Mutating a nanobody against the anti-adapter protein IraM

The target is IraM, an anti-adapter protein from Enterobacteriaceae. The modelled site spans strands rich in aromatic side chains and neighbouring helices that mix polar and hydrophobic ones. All structures and outcomes here are computed, so no statement about binding rests on an experiment.

Target sequence: MEWKIIDSLVSPTTGTFFAAASSPRNLKLILWYHSDFFLRSGHHLSTSSIGIVVNGHFKKLKIFHTFPFTSEAWTDLIQKTGCPGNSPNFDNRCLNITSCQFKQCPYGIKKYNPDGKKISF

Starting nanobody: QVQLQESGGGLVQAGGSLRLSCAASGNISNAFLAGWYRQAPGKEREFVASILLGDVIFYADSVKGRFTISRDNAKNTVYLQMNSLKPEDTAVYYCAVFRLKPGSDPSEYEYWGQGTQVTVSS

Co-folded model of the target and the binder:
Amino acid sequence: MEWKIIDSLVSPTTGTFFAAASSPRNLKLILWYHSDFFLRSGHHLSTSSIGIVVNGHFKKLKIFHTFPFTSEAWTDLIQKTGCPGNSPNFDNRCLNITSCQFKQCPYGIKKYNPDGKKISF
Amino acid sequence: QVQLQESGGGLVQAGGSLRLSCAASGNISNAFLAGWYRQAPGKEREFVASILLGDVIFYADSVKGRFTISRDNAKNTVYLQMNSLKPEDTAVYYCAVFRLKPGSDPSEYEYWGQGTQVTVSS
């Protein structure tokens, strides 16, 4: 079965991700997973006997849980994960250094030390 | 470490109600997921209900409108209120909690109770 990724979230305090995925039959799921590879909208995910394939390439994903998709639950997850990069209005600064488990931001956003760096426009 | 103990199972007639409780020995207020799962004889364990990140609630389609998950952080307890029970709800019900930094080994982040039997007679 092949899934299309339609949206994605970073969960900074857990070091994990959520992905909203749809099947060709319009069945939708939320995936909760850990990986070195952040699934993004437009990625295609399929399973094989030897692993998970994303856009034709094997990727190491640890899927903890799947949930039925609802827009209400997805909106709640956006709010509760609290990563600035999950917001469409993010201003490209991140002060979430001490609570974020990612050493390198999955969105590629630079982090600022709250006590050390002057921010200029 | 978290230890989980389910209670409240038993025998009930179809259409009846039961309330399951899951008492935790450790603080579960910051657990990533607290949830209920069930396994009928000869079947795989299936998802029933969960609270994710403290307040994002999910239900399996088969139990929506009949079951309600809740938690009491002061009592360190998760509940499952089961109404309008059907014979197909007969299973062992397990409480589970997923905590902190997931590793490659589930024993480092998954904690499971021993299960409580729910039997729904026609």

Numbering is sequential along each chain, without an antibody scheme. Target residues are always labelled as such, and all others belong to the nanobody. Each mutant is made from and compared with the baseline, the best design so far.

1. The first mutant has proline in place of Val56, a CDR2 residue resting against target Ala73, Asp76, Leu77 and Lys80. It is far inferior by the score. No reliable binding pose emerges, possibly because proline's ring constrains the backbone and removes its amide hydrogen.

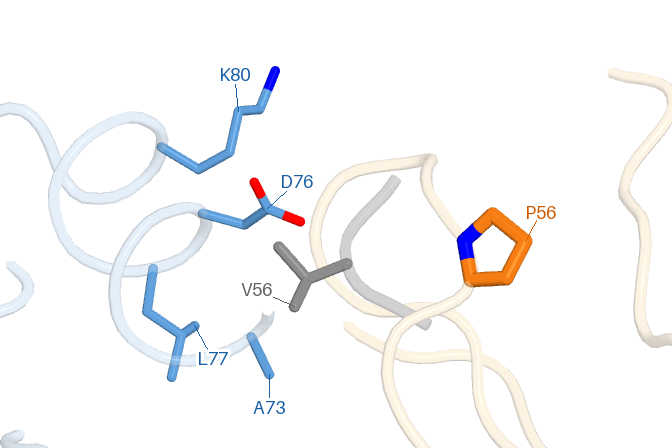
Proline in place of Val56 is overlaid on the earlier pose by target Ala73, Asp76, Leu77 and Lys80, with the old side chain gray, the new orange and the target blue. These views use one predicted model apiece and draw its polar contacts as dashes; the text goes by what most predictions agree on, which may be fewer bonds.

2. Isoleucine in place of Leu52 alters a CDR2 side chain touching target Phe18, Phe67 and Leu77. Predicted affinity is essentially unchanged. Isoleucine reaches the same partners, suggesting that either branching pattern fits.

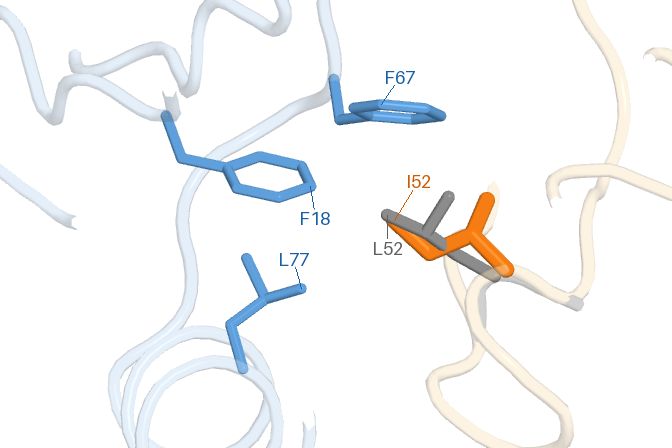
Isoleucine in place of Leu52 is shown with target Phe18, Phe67 and Leu77.

3. This mutant combines tyrosine in place of Leu52, on that same hydrophobic patch, with leucine in place of Pro106, a CDR3 residue grazing target Lys62. It is expected to be a stronger binder and becomes the baseline. Tyr52 lies against target Phe18, Trp32 and Leu77 and hydrogen bonds to target Ser11 and Thr14. Leu106 meets target His34, while its backbone bonds to target Lys62. Both could contribute, and this comparison cannot separate them.

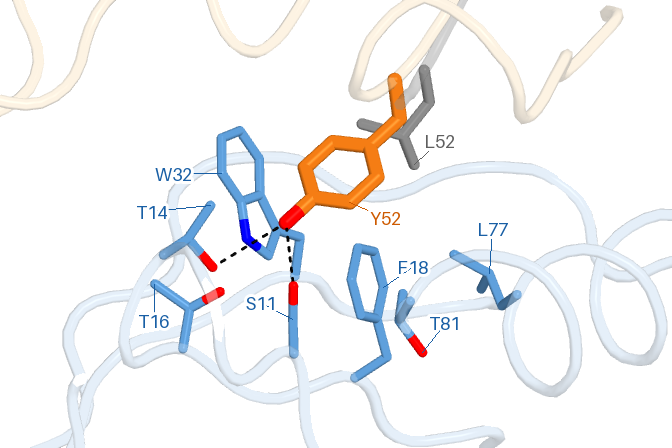
Tyrosine in place of Leu52 appears among target residues including Ser11, Thr14, Phe18, Trp32 and Leu77.

4. Alanine in place of Val56 shortens a side chain now touching target Asp76, Leu77 and Lys80. The mutation is expected to reduce affinity sharply. The pose shifts and alanine reaches only target Ala73, so valine's branches probably help seat CDR2 against the helix.

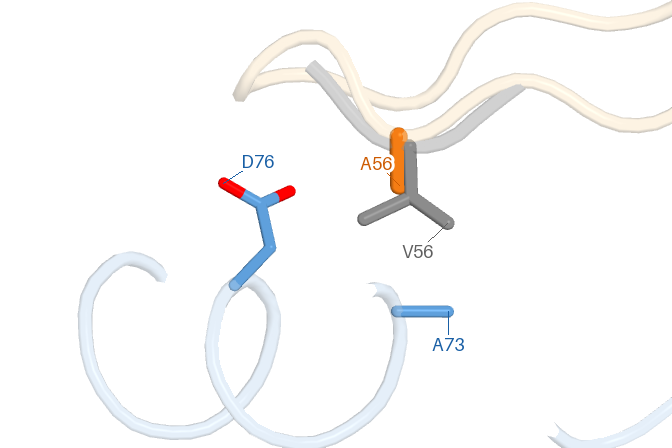
Alanine in place of Val56 is shown by target Ala73 and Asp76, with the old binder overlaid on the new pose.

5. Next come leucine in place of Phe32, which contacts target Thr14 and Trp32 from CDR1, and lysine in place of Ser107, which brushes target Lys62 from CDR3. The mutant is about level by the score. Leu32 keeps both partners and Lys107 finds no lasting one, while Tyr52 loses its bond to target Thr14. Position 32 apparently does not need a ring.

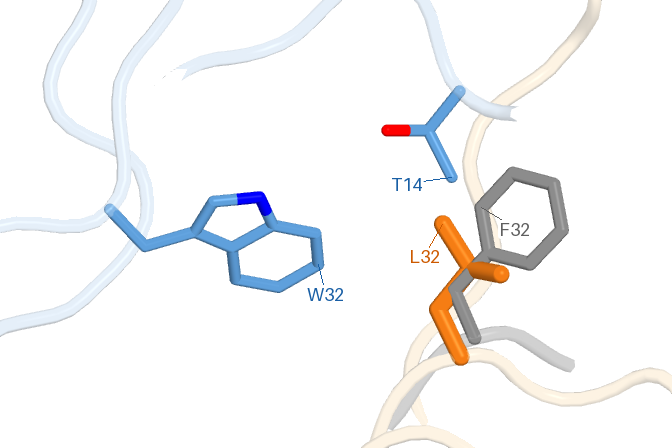
Leucine in place of Phe32 is drawn with target Thr14 and Trp32.

6. Asparagine in place of Ser50 enlarges a CDR2 residue that scarcely reaches target Phe67. A weaker binder is expected. Asn50 now presses on that ring, but Phe58 leaves target Ile30 and Ser104 loses its backbone bond to target His34. The larger polar group may unsettle the interface, despite new contacts from Leu53 and Asp55 to target Lys80.

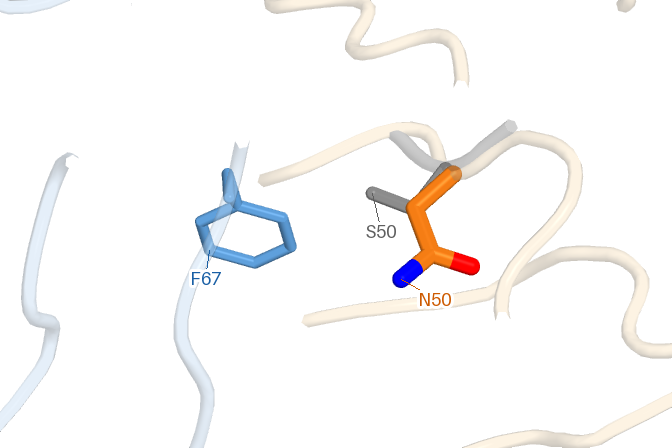
Asparagine in place of Ser50 appears beside target Phe67.

7. Isoleucine in place of Ser107 revisits the glancing contact with target Lys62. No real change in affinity is predicted. Like lysine, isoleucine has no steady partner, which probably explains the tolerance. At target His65, Tyr37 gains contacts while Phe98 loses its packing and Glu108 its hydrogen bond.

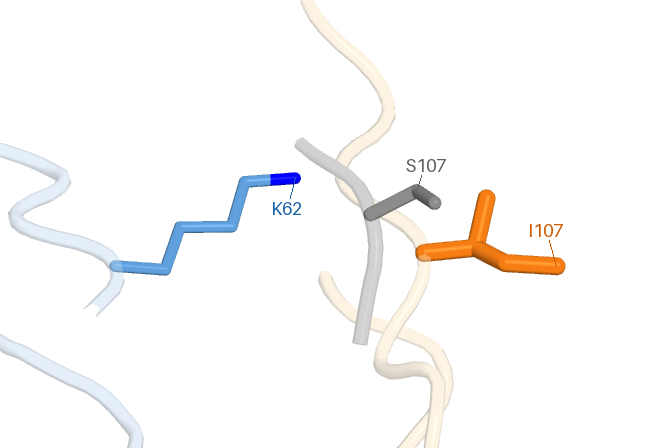
Isoleucine in place of Ser107 is shown with target Lys62.

8. Asparagine in place of Leu106 changes the residue that meets target His34 and the nearby target Lys62. By the score, this mutant is far inferior. Asn106 still touches target His34 and bonds to the backbone of target Gly15, but Ser104 and Asp105 lose their backbone bonds to target His34 and Lys62, respectively. Leucine may hold this stretch of CDR3 in position.

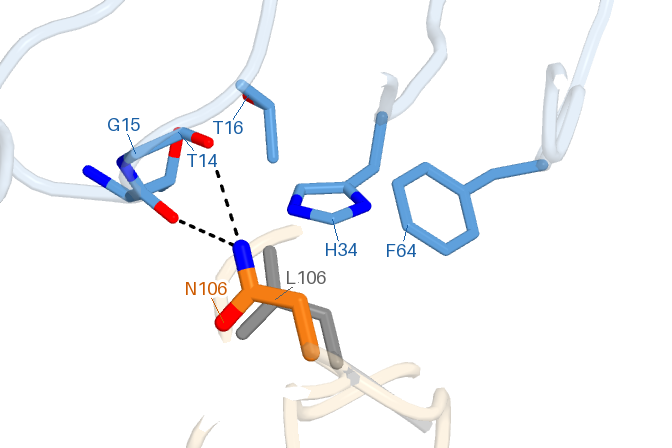
Asparagine in place of Leu106 appears with target Thr14, Gly15, Thr16, His34 and Phe64.

9. Phenylalanine in place of Tyr52 removes only the hydroxyl that bonds to target Ser11 and Thr14. A much weaker binder is expected. The ring still contacts target Phe18, Trp32 and Leu77, suggesting that an aromatic residue here pays off only when it also satisfies those polar neighbours.

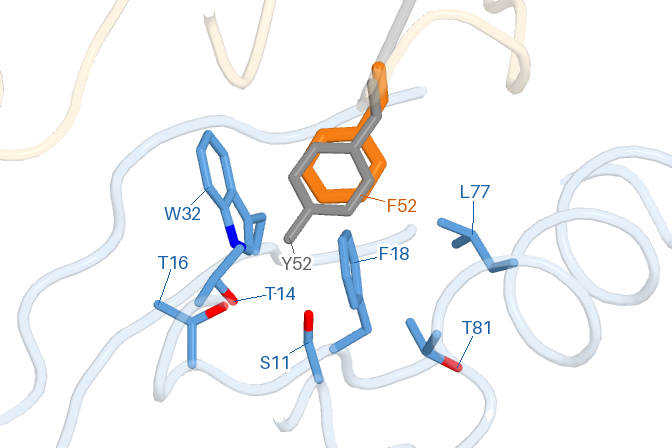
Phenylalanine in place of Tyr52 is drawn among target residues including Ser11, Thr14, Phe18 and Trp32.

10. Valine in place of Leu33 alters a CDR1 residue spanning target Trp32, His65 and Phe67. This is expected to reduce affinity greatly. Valine retains only target Trp32, and Phe47 also leaves target Phe67. Leucine's extra reach seems necessary to bridge the three rings.

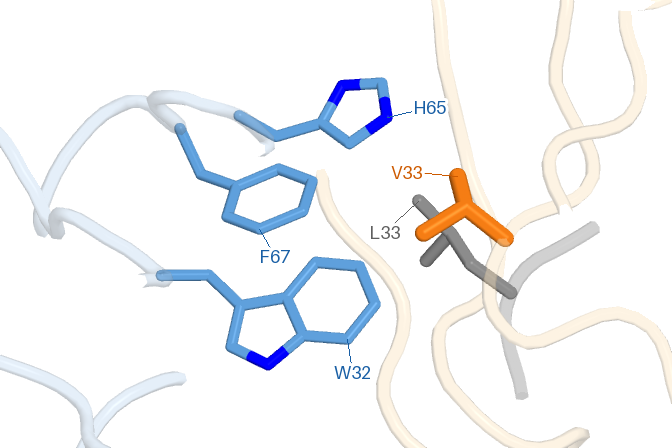
Valine in place of Leu33 is shown with target Trp32, His65 and Phe67.

11. Isoleucine in place of Tyr52 accompanies aspartate in place of Leu53; the tyrosine bonds to target Ser11 and Thr14, which the leucine only skims. The pair is inferior by the score. In a shifted pose, Ile52 contacts just target Phe18 and CDR3 loses two backbone bonds. A salt bridge from Asp53 to target Lys80 apparently cannot compensate.

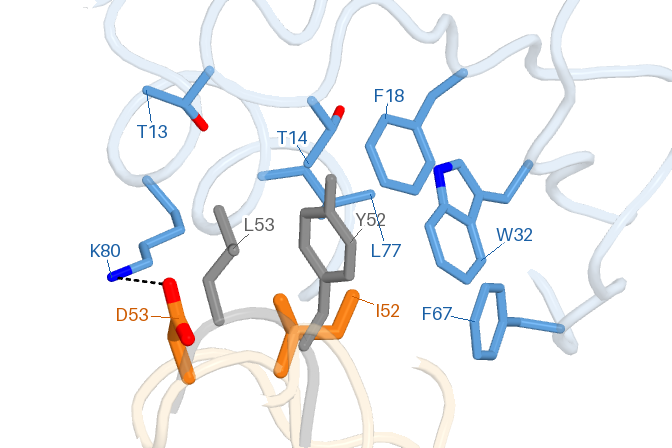
Isoleucine in place of Tyr52 and aspartate in place of Leu53 appear with target residues including Thr14, Phe18 and Lys80.

12. Leucine in place of Tyr52, the partner of target Ser11 and Thr14, comes with leucine in place of Glu108, which touches target Phe64 and bonds to target His65. Expected affinity stays about the same. Leu52 contacts target Phe18 and Phe67, Leu108 covers target Trp32 and Phe64, and Tyr37 bonds to target His65. The new CDR3 packing may offset the lost tyrosine, though neither mutation is isolated.

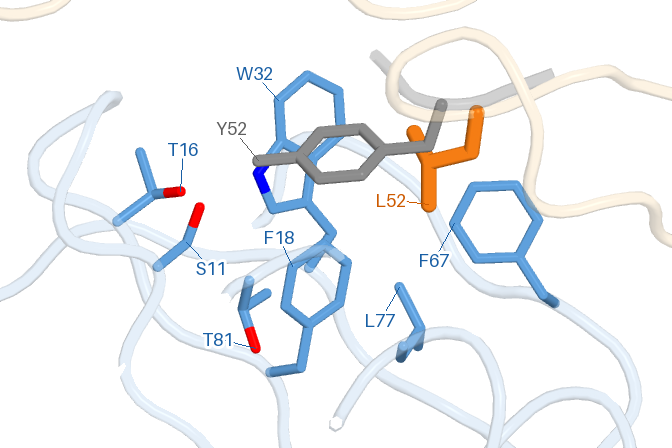
Leucine in place of Tyr52 is drawn among target residues including Ser11, Phe18, Trp32 and Phe67.

13. Glutamine in place of Glu108 neutralises the side chain beside target Phe64 and His65. The mutation is expected to reduce affinity. Glutamine keeps the packing but loses the hydrogen bond, perhaps because a carboxylate is the better acceptor for this histidine.

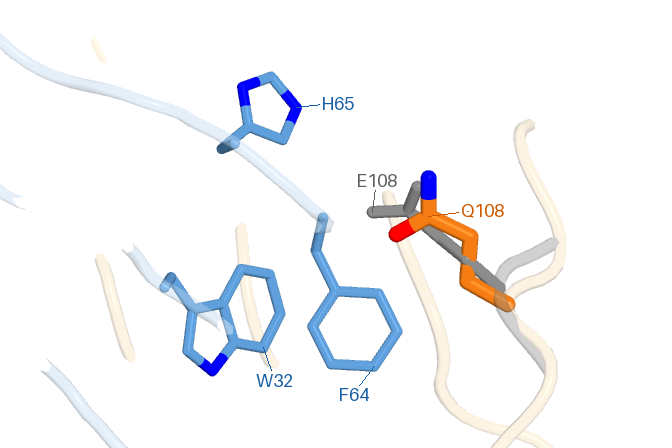
Glutamine in place of Glu108 appears with target Trp32, Phe64 and His65.

14. This mutant has isoleucine in place of Leu33, against target Trp32, His65 and Phe67, and glutamate in place of Asp55, against target Lys80. It is expected to be a weaker binder. All those contacts persist and Glu55 adds a backbone bond to target Lys80, so the contacts do not explain the result.

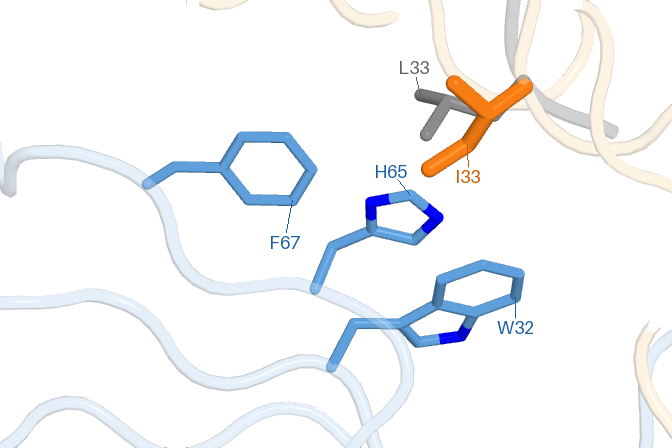
Isoleucine in place of Leu33 is shown with target Trp32, His65 and Phe67.

15. Glutamate in place of Tyr52, whose ring meets target Phe18, Trp32 and Leu77, is paired with valine in place of Leu100, which touches target Trp32 and Phe64. The result is far inferior by the score, with no dependable pose. Burying a charge among hydrophobic residues is a plausible cause, but the shorter CDR3 side chain may contribute.

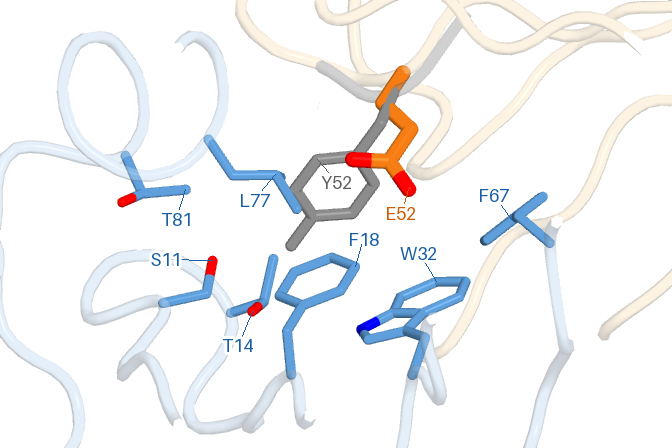
Glutamate in place of Tyr52 is overlaid on the earlier pose among target residues including Phe18, Trp32 and Leu77.

16. Tyrosine in place of Asp55 changes a CDR2 neighbour of target Lys80. By the score, it roughly ties the baseline. Tyr55 lies along that lysine and bonds to its backbone, while Val56 loses touch with it. A negative charge seems dispensable here.

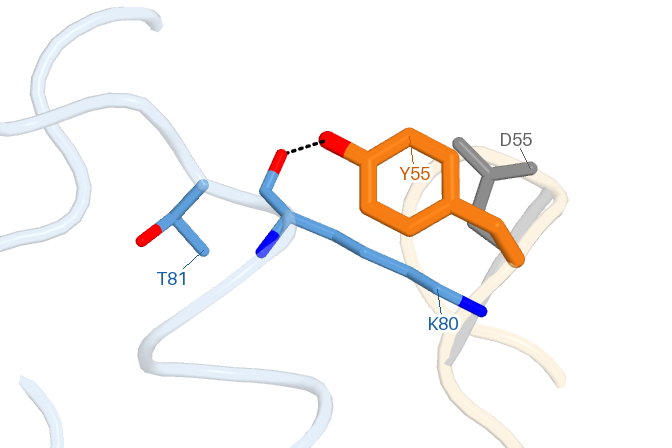
Tyrosine in place of Asp55 appears beside target Lys80 and Thr81.

17. Lysine in place of Phe32 replaces the ring touching target Thr14 and Trp32. The mutation is expected to enhance affinity and is carried forward. Lys32 has the same partners, so contacts alone do not explain the gain. Its methylenes may preserve the packing while its charged tip favors solvent or the tryptophan's face.

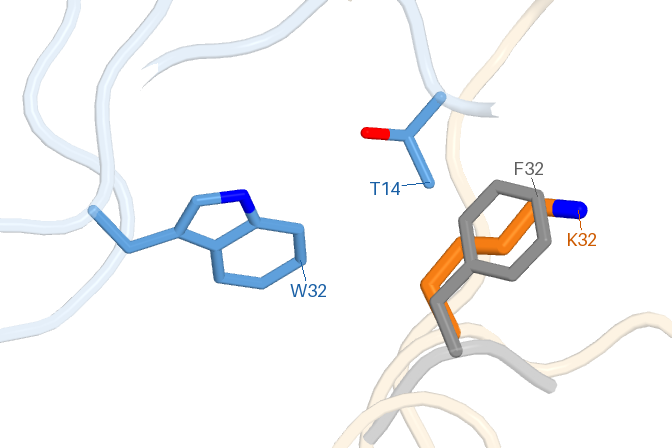
Lysine in place of Phe32 is drawn with target Thr14 and Trp32.

The best design is mutant 17, with lysine in place of Phe32, tyrosine in place of Leu52 and leucine in place of Pro106. It is far superior to the start by the score, and its interface is confidently modelled.

Final sequence: QVQLQESGGGLVQAGGSLRLSCAASGNISNAKLAGWYRQAPGKEREFVASIYLGDVIFYADSVKGRFTISRDNAKNTVYLQMNSLKPEDTAVYYCAVFRLKPGSDLSEYEYWGQGTQVTVSS

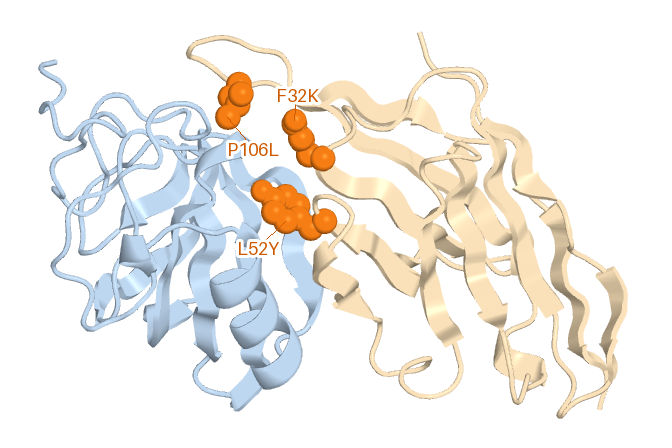
The whole final complex shows the target in pale blue, the binder in pale orange and the mutated side chains as orange spheres.

So what does IraM want from a binder? The predictions favor hydrophobic coverage of its aromatic surface, supported by well-placed hydrogen bonds. That means Leu33 reaching across three target rings, Val56 against the helix, and Tyr52 both packing and bonding to target Ser11 and Thr14. Lysine is preferred at 32, leucine at 106, and glutamate over glutamine at 108, although leucines at both 52 and 108 are a comparable alternative. Positions 55 and 107 look tolerant.

The predictions argue against shortening 33 or 56, proline at 56, asparagine at 50 or 106, and phenylalanine or probably glutamate at 52. Extra contacts with target Lys80 do not appear to make up for losses elsewhere in the interface.